Q: How can a nanobody grip a surface where greasy side chains lie among arginines, glutamines and exposed backbone? That is the problem at this site on the bacterial type I-F CRISPR endoribonuclease Cas6/Csy4.

Target: MRPDVYCNVELRGRQGLPAALFVGKALSILHPHFSKHSDTFAVAFPELWKGDVPSPGKTLRLFSTDRDALEAALDLLEQDPHLRDLLNLQRVRKVPEAWEGPWVVHERFRVPSRKGKDETHQAKRLRLRASRLAEAQRLPYLKLRSRSNGQEFSLFFQTQEVSAFPKFLGTPDGYGLSRPSAPVPLPKLE

Starting nanobody: QVQLVESGGGLVQAGGSLRLSCAASGSIFRILMGGWYRQAPGKERELVAAIRVTGATYYADSVKGRFTISRDNAKNTVYLQMNSLKPEDTAVYYCNFIFLGVRDGNIITNDYWGKGTPVTVSS

The two are predicted to dock like this:
């Protein structure tokens, strides 16, 4: 995917709850819309803090290949009665056509399930699972709600800045993030 | 199931010190973060201090230099050393732990809260 337009969606914190929690709620609201528009949306976190206590920050940068689809996504956020009062939506802007870098890649971080196909792979799977859980302790995350079963989960992600545009582009996942080994590079705009 | 036991609150004169403790017990778990919040009457609950399992710390501006958060991983305990206390620090202090779990390949964060321990700083 290569985006054409973007909008910064800024969220406020409330009642001791951090802004990043409401960024997660915004992304949960957008997920069904992203699912209807395959390869149309990607997200970035321009205020990502990687320091002492990692955080996605207060801003969801929403990229799209389709301005009308982007504006419909923003309408979904403004229609939510619990989120609407916490939003600050900036103007929809064009992505610069001649962007020469850098780019950012936000990759969803996953942990292998406990269940495996056979016992030989089970021990290796559990070691990898433990290793990735330990790594997750150093990563930013968002709390999301699954559409399929209504349960909360936490979307951890890793971020890489890249200086060279890759030859092949990945397709964003249902939350607008890169899949493993399939980068969706987004312009690291100001 | 996880249970949090807070201790160390009470009444203290301005300029004094208190040390809050919060011990987690229960099911086997992987800690992501421990922290302390406070809520004064008529105010919103605010984050006071947090410590990641990595040792990385956060402090609210109002307590920097006066409060120190620490942890004892062997005891699953988080401490808040509160020095140079002011009447403005009067609140109910709540400990919080965030634990990591996994369900169906997804990481889950579970927040657990203490019942709160009152701190009163007299002038």
């Amino acid at each position: 995917m290569r985006p054409d337009v973007y909008c910064n969606v800024e969220l406020r914190g409330r009642q001791g709850l951090p802004a990043a929690l409401f960024v997660g709620k915004a992304l949960s609201i957008l997920h069904p819309h992203f699912s209807k528009h395959s390869d149309t949306f990607a997200v970035a976190f321009p205020e990502l803090w990687k320091g002492d206590v990692p955080s996605p920050g207060k801003t969801l940068r929403l990229f799209s290949t389709d301005r009308d689809a982007l504006e419909a996504a923003l309408d979904l956020l403004e229609q939510d009665p619990h989120l609407r009062d916490l939003l600050n939506l900036q103007r929809v802007r064009k992505v610069p056509e001649a962007w020469e870098g850098p780019w950012v890649v936000h990759e969803r971080f996953r942990v292998p399930s406990r269940k495996g196909k056979d016992e030989t792979h089970q021990a290796k799977r559990l070691r990898l699972r433990a290793s990735r859980l330990a790594e997750a302790q150093r990563l930013p995350y968002l709390k999301l709600r699954s559409r399929s079963n209504g349960q909360e989960f936490s979307l951890f992600f890793q971020t890489q800045e890249v200086s060279a545009f890759p030859k092949f582009l990945g397709t964003p996942d249902g939350y607008g993030l890169s899949r493993p080994s399939a980068p969706v590079p987004l312009p690291k705009l100001e | 199931q996880v249970q949090l036991v807070e201790s160390g609150g009470g009444l203290v004169q301005a300029g004094g010190s208190l040390r809050l403790s919060c011990a987690a017990s229960g099911s086997i778990f992987r800690i992501l973060m421990g922290g302390w919040y406070r809520q004064a009457p008529g105010k919103e609950r605010e984050l006071v201090a947090a410590i990641r399992v990595t040792g990385a710390t956060y402090y609210a501006d109002s307590v920097k230099g006066r409060f120190t958060i620490s942890r004892d991983n062997a005891k699953n305990t988080v401490y808040l050393q509160m020095n140079s206390l002011k009447p403005e620090d009067t609140a109910v202090y709540y400990c919080n732990f965030i634990f990591l779990g996994v369900r169906d390949g997804n990481i889950i964060t579970n927040d657990y809260w203490g019942k709160g321990t009152p701190v009163t700083v007299s002038s």

A: It has to cover the nonpolar patches while giving buried polar groups partners. All structures and binding effects here are computed, not measured. Numbering runs sequentially along each chain, without an antibody scheme, and each design modifies the best design so far.

Q: The binder's CDR3 residue I98 grazes target Y141, and I108 grazes target E152 and S154. Do I98->L and I108->S hurt or help binding?

A: They are predicted to hurt badly, leaving no reliable binding pose. Such faint contacts do not explain the loss, though the isoleucines may support the loop's shape.

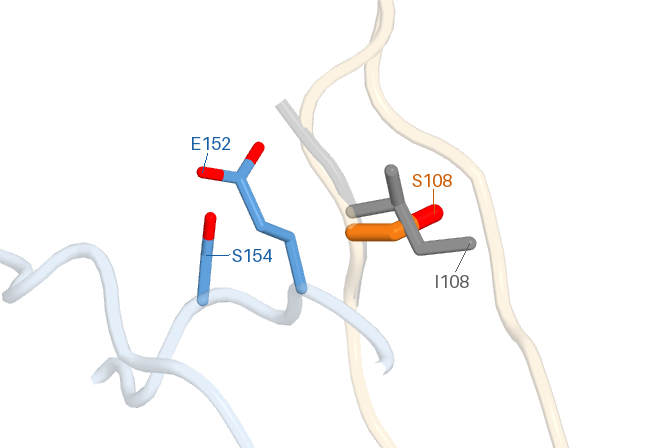
I108->S beside target E152 and S154, with the old side chain gray, the new one orange and target residues blue. Each close-up shows one of several predicted models, with close polar atoms joined by dashes; the text follows the consensus of the predictions, so the two can differ.

Q: In CDR2, Y58 brushes target V53. In CDR3, I107 touches target V111 and F156 and pairs its backbone with S154. Do Y58->N and I107->F reduce affinity?

A: No, predicted affinity rises, and both are carried forward. N58 settles against target V53. F107 keeps the old contacts and adds target F109, R110, R132, L133 and A136. The ring probably fills a hydrophobic pocket more completely, although either replacement could contribute.

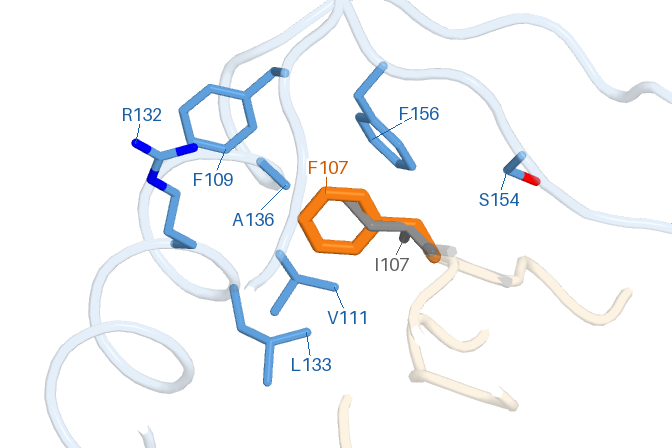
I107->F among target F109, V111, R132, L133, A136, S154 and F156.

Q: CDR2's T54 rests against target R138, while CDR3's N106 hydrogen-bonds to target R108 and touches F153. Are T54->Y and N106->W tolerated?

A: No, predicted affinity falls sharply, and no dependable pose emerges. The bulky rings may crowd the interface, and tryptophan lacks the amide oxygen suited to target R108.

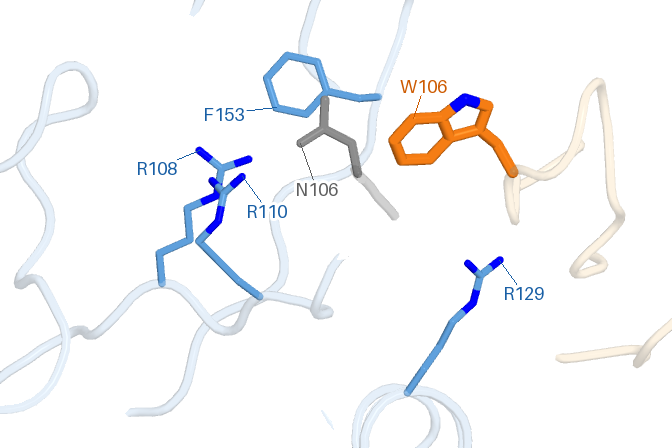
N106->W laid onto the earlier pose, near target R108, R110, R129 and F153.

Q: CDR1's L32 touches target Q137 and Y141. CDR3's T109 touches target Y141 and F156 and hydrogen-bonds with K143 and S154. Do L32->V and T109->I help or hurt?

A: They hurt greatly in the prediction, and the binder's placement becomes uncertain. Valine has less reach, and isoleucine lacks the hydroxyl that bonds to target S154, so both are suspects.

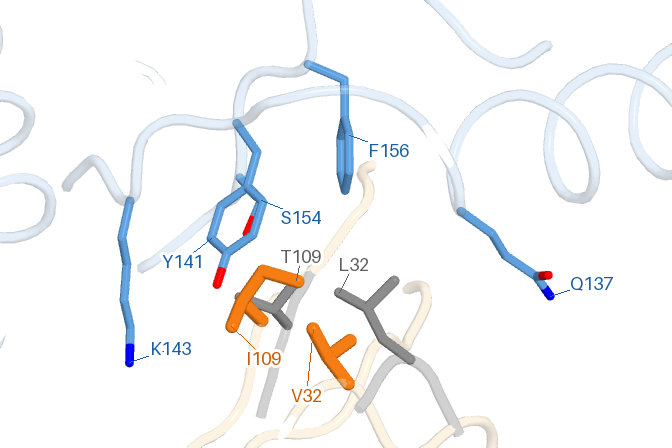
T109->I and L32->V with target Q137, Y141, K143, S154 and F156.

Q: N106 bonds to target R108, and F107 occupies the pocket by target V111 and F156. Do N106->K and F107->N lower affinity?

A: Yes, computed affinity decreases. K106 keeps target F153 but loses the bond to R108, a fellow positive charge. N107 bonds to the backbone of target V111 but gives up F109, R132, L133 and A136. The new bond probably cannot repay those losses.

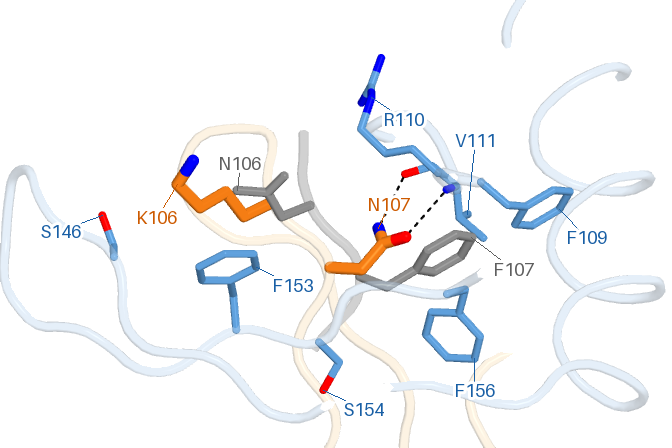
F107->N and N106->K near target F109, R110, V111, F153, S154 and F156.

Q: L32 lies against target Q137 and Y141, and I98 only skims Y141. Does the binder tolerate L32->V with I98->F?

A: No, some affinity is predicted to be lost. F98 gains contact with target Y141 as V32 loses it, and the binder's framework residues E44 and R45 lose hydrogen bonds to target Q15 and G16. The binder may be shifting to accommodate the ring.

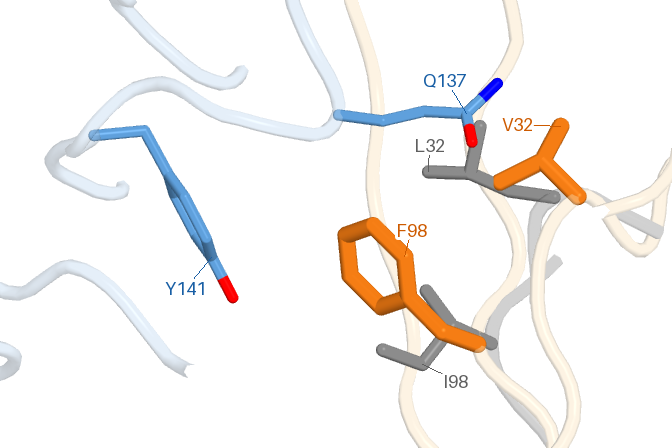
L32->V and I98->F by target Q137 and Y141, with the old binder laid onto the new pose.

Q: CDR1's F29 has no steady target contact, and CDR2's A56 touches target D52. Do F29->L and A56->G hurt or help?

A: They are predicted to help greatly, and both stay. L29 still makes no lasting contact, and G56 only brushes target D52 and V53. Contacts do not explain the gain, but the loops may adopt more comfortable shapes.

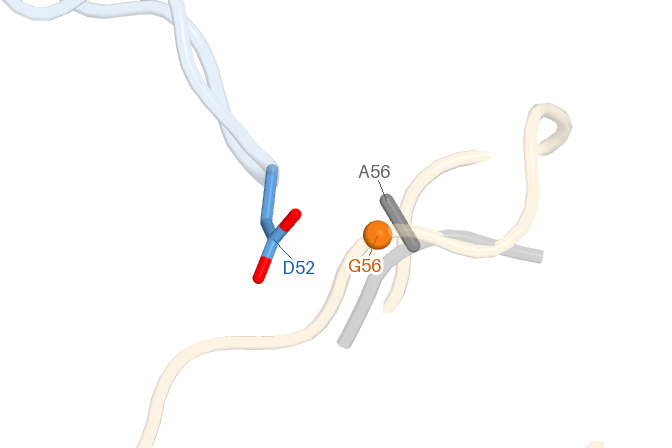
A56->G beside target D52.

Q: Within CDR3, L100 meets target L133 and F156, and I108 now meets target F153. Do L100->V and I108->F weaken binding?

A: Yes, modelled affinity drops steeply. V100 keeps the same partners, but F108 leaves target F153 and just grazes S154. Binder N106 also loses F153, and binder R103 loses its bonds to target Q151 and E152, suggesting a displaced loop.

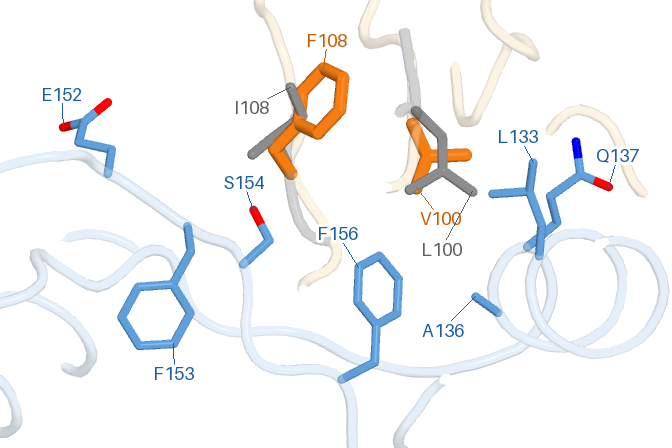
L100->V and I108->F near target L133, E152, F153, S154 and F156.

Q: T54 now touches target Q137, and T109 still engages target Y141, K143, S154 and F156. Can the binder take T54->Y and T109->A without losing affinity?

A: No, the predicted loss is large. Y54 bonds to target Q137 and reaches R138. A109 keeps its backbone bonds but loses the side-chain bond to target S154 and contact with F156. Threonine's hydroxyl and methyl may both matter, though Y54 also appeared in an earlier poor design.

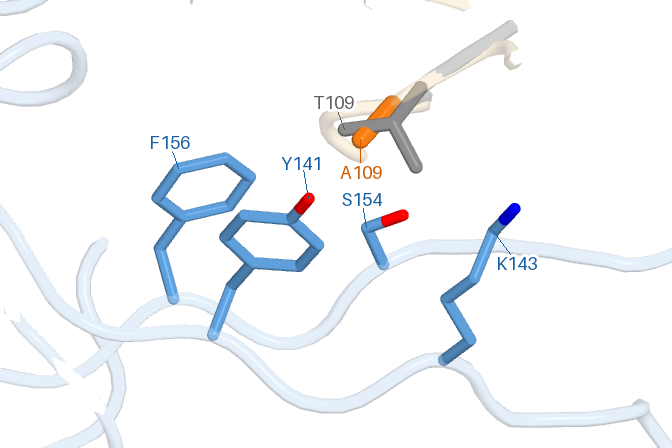
T109->A with target Y141, K143, S154 and F156.

Q: CDR3's V102 touches target V111, R129 and L133, while I108 lies against target F153. Are V102->Q and I108->H harmful or helpful?

A: Very harmful, by prediction. Q102 retains only target V111. H108 keeps target F153 and bonds to the backbone of E152, but binder R103 loses its own bond there. Trading nonpolar contact for polar groups probably costs more than it returns.

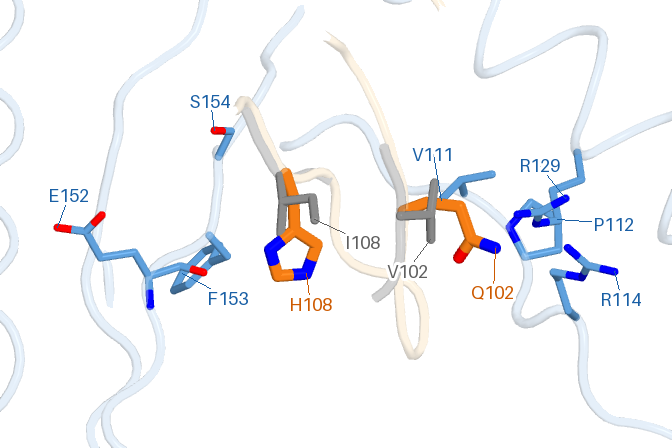
V102->Q and I108->H near target V111, R129, E152, F153 and S154.

Q: CDR2's R52 touches target V53 and P54 and bonds to the backbone of Q137 and L139. F107 fills its pocket. Do R52->P and F107->Y reduce affinity?

A: Yes, expected affinity decreases greatly. Y107 preserves the pocket contacts and adds a bond to the backbone of target R110, whereas P52 keeps only target V53. Proline cannot donate hydrogen bonds and is the likelier cause, but tyrosine is not cleared.

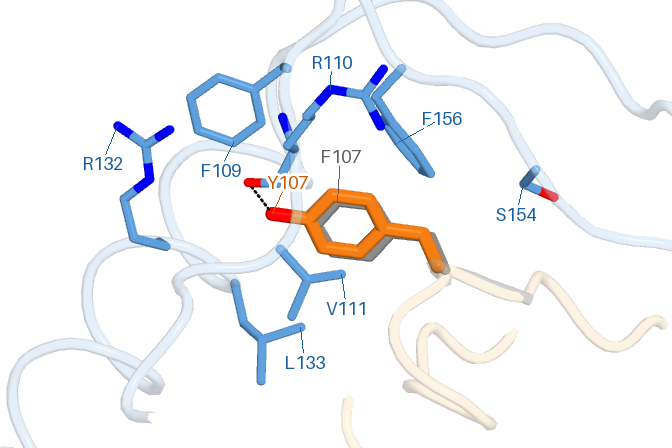
F107->Y among target F109, R110, V111, R132, L133, S154 and F156.

Q: F107 and T109 both contact target S154 and F156. Are F107->I and T109->Q tolerated?

A: No, predicted binding is far weaker, with no trustworthy pose. Isoleucine presumably underfills the pocket, but the starting design holds a pose with it, which casts suspicion on the longer glutamine at 109.

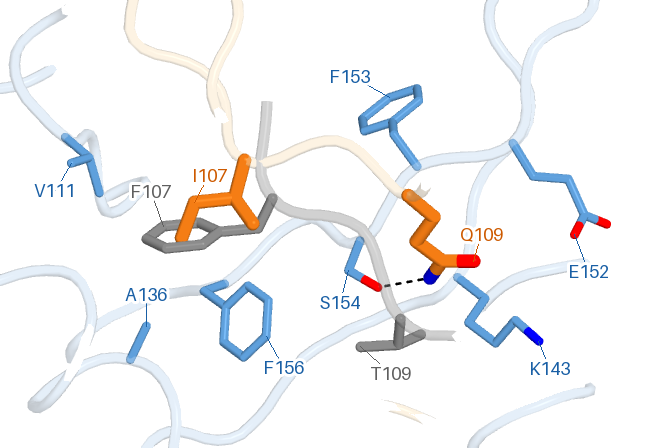
F107->I and T109->Q near target V111, A136, K143, S154 and F156.

Q: N58 touches target V53, and CDR3's R103 bonds to target Q151 and the backbone of E152. Do N58->R and R103->L hurt or help?

A: Neither, as predicted binding is about the same, and the best design so far stands. R58 still touches target V53, while L103 forms neither bond and only skims Q151. Those bonds seem dispensable, unless R58 compensates.

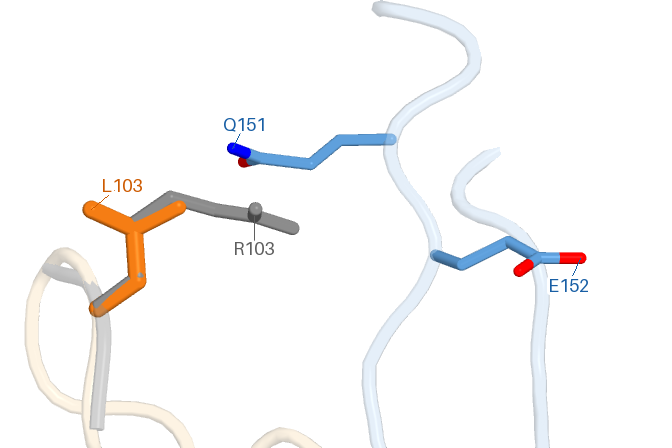
R103->L beside target Q151 and E152.

Q: CDR2's T57 lightly touches target D52 and V53, and F107 sits among target F109, V111, L133 and F156. Do T57->I and F107->H cost affinity?

A: Yes, a great deal in the prediction, and no convincing pose remains. Histidine's smaller, more polar ring probably suits the pocket poorly, though I57 may share the blame.

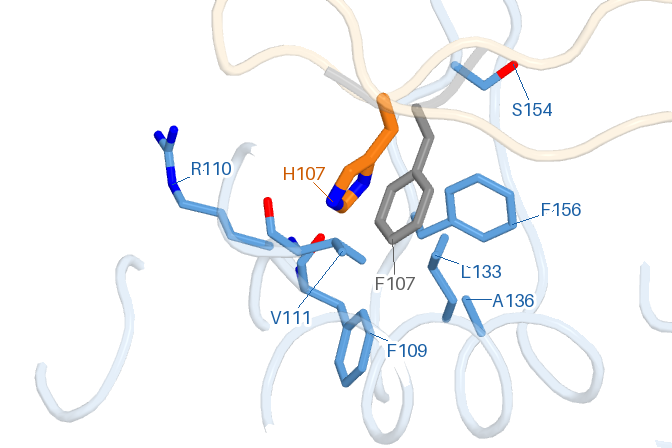
F107->H among target F109, R110, V111, L133, A136, S154 and F156.

Q: CDR1's I31 grazes target Q137, and T57 grazes target D52 and V53. Is affinity preserved with I31->G and T57->A?

A: Yes, predicted affinity even improves, and both are kept. G31 forms a backbone bond to target Q137, as I31 did at the start. A57 remains peripheral, and binder R103 loses its bond to target Q151. Smaller side chains may let the loops settle, but the contacts explain little.

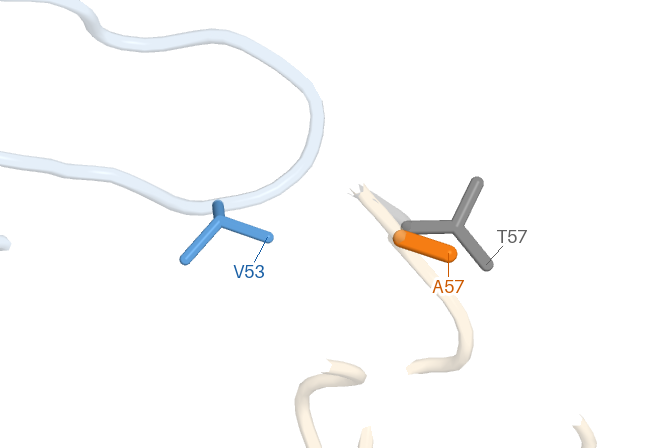
T57->A beside target V53.

Q: Which design is best overall?

A: This last one, carrying F29->L, I31->G, A56->G, T57->A, Y58->N and I107->F. It is predicted to bind far better than the start, with a confidently modelled interface.

Final nanobody: QVQLVESGGGLVQAGGSLRLSCAASGSILRGLMGGWYRQAPGKERELVAAIRVTGGANYADSVKGRFTISRDNAKNTVYLQMNSLKPEDTAVYYCNFIFLGVRDGNFITNDYWGKGTPVTVSS

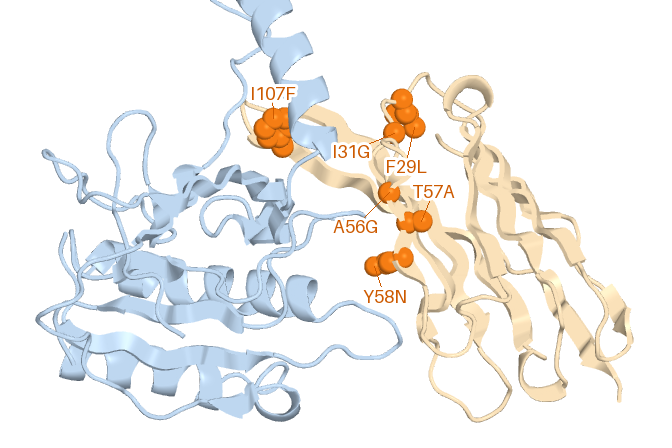
The final complex, with the target pale blue, the binder pale orange and side chains that differ from the start as orange spheres.

Q: What does this target want from a binder?

A: The predictions favor a CDR3 that pairs its backbone with target S154, with phenylalanine at 107 in the hydrophobic pocket and threonine at 109 offering a compact hydrogen-bonding side chain. Aliphatic L100, V102 and I108 cover nonpolar target surface, N106 bonds to target R108, and D111 forms a salt bridge with target K143. Outside CDR3, they favor L32 against target Y141, R52 bonding to the target's backbone, and small residues at 31, 56 and 57.

They disfavor small polar residues at 107, rings at 54 and 108, and the loss of R52 or T109, even when new hydrogen bonds appear elsewhere. Because the replacements come in pairs, each single-position preference remains an inference.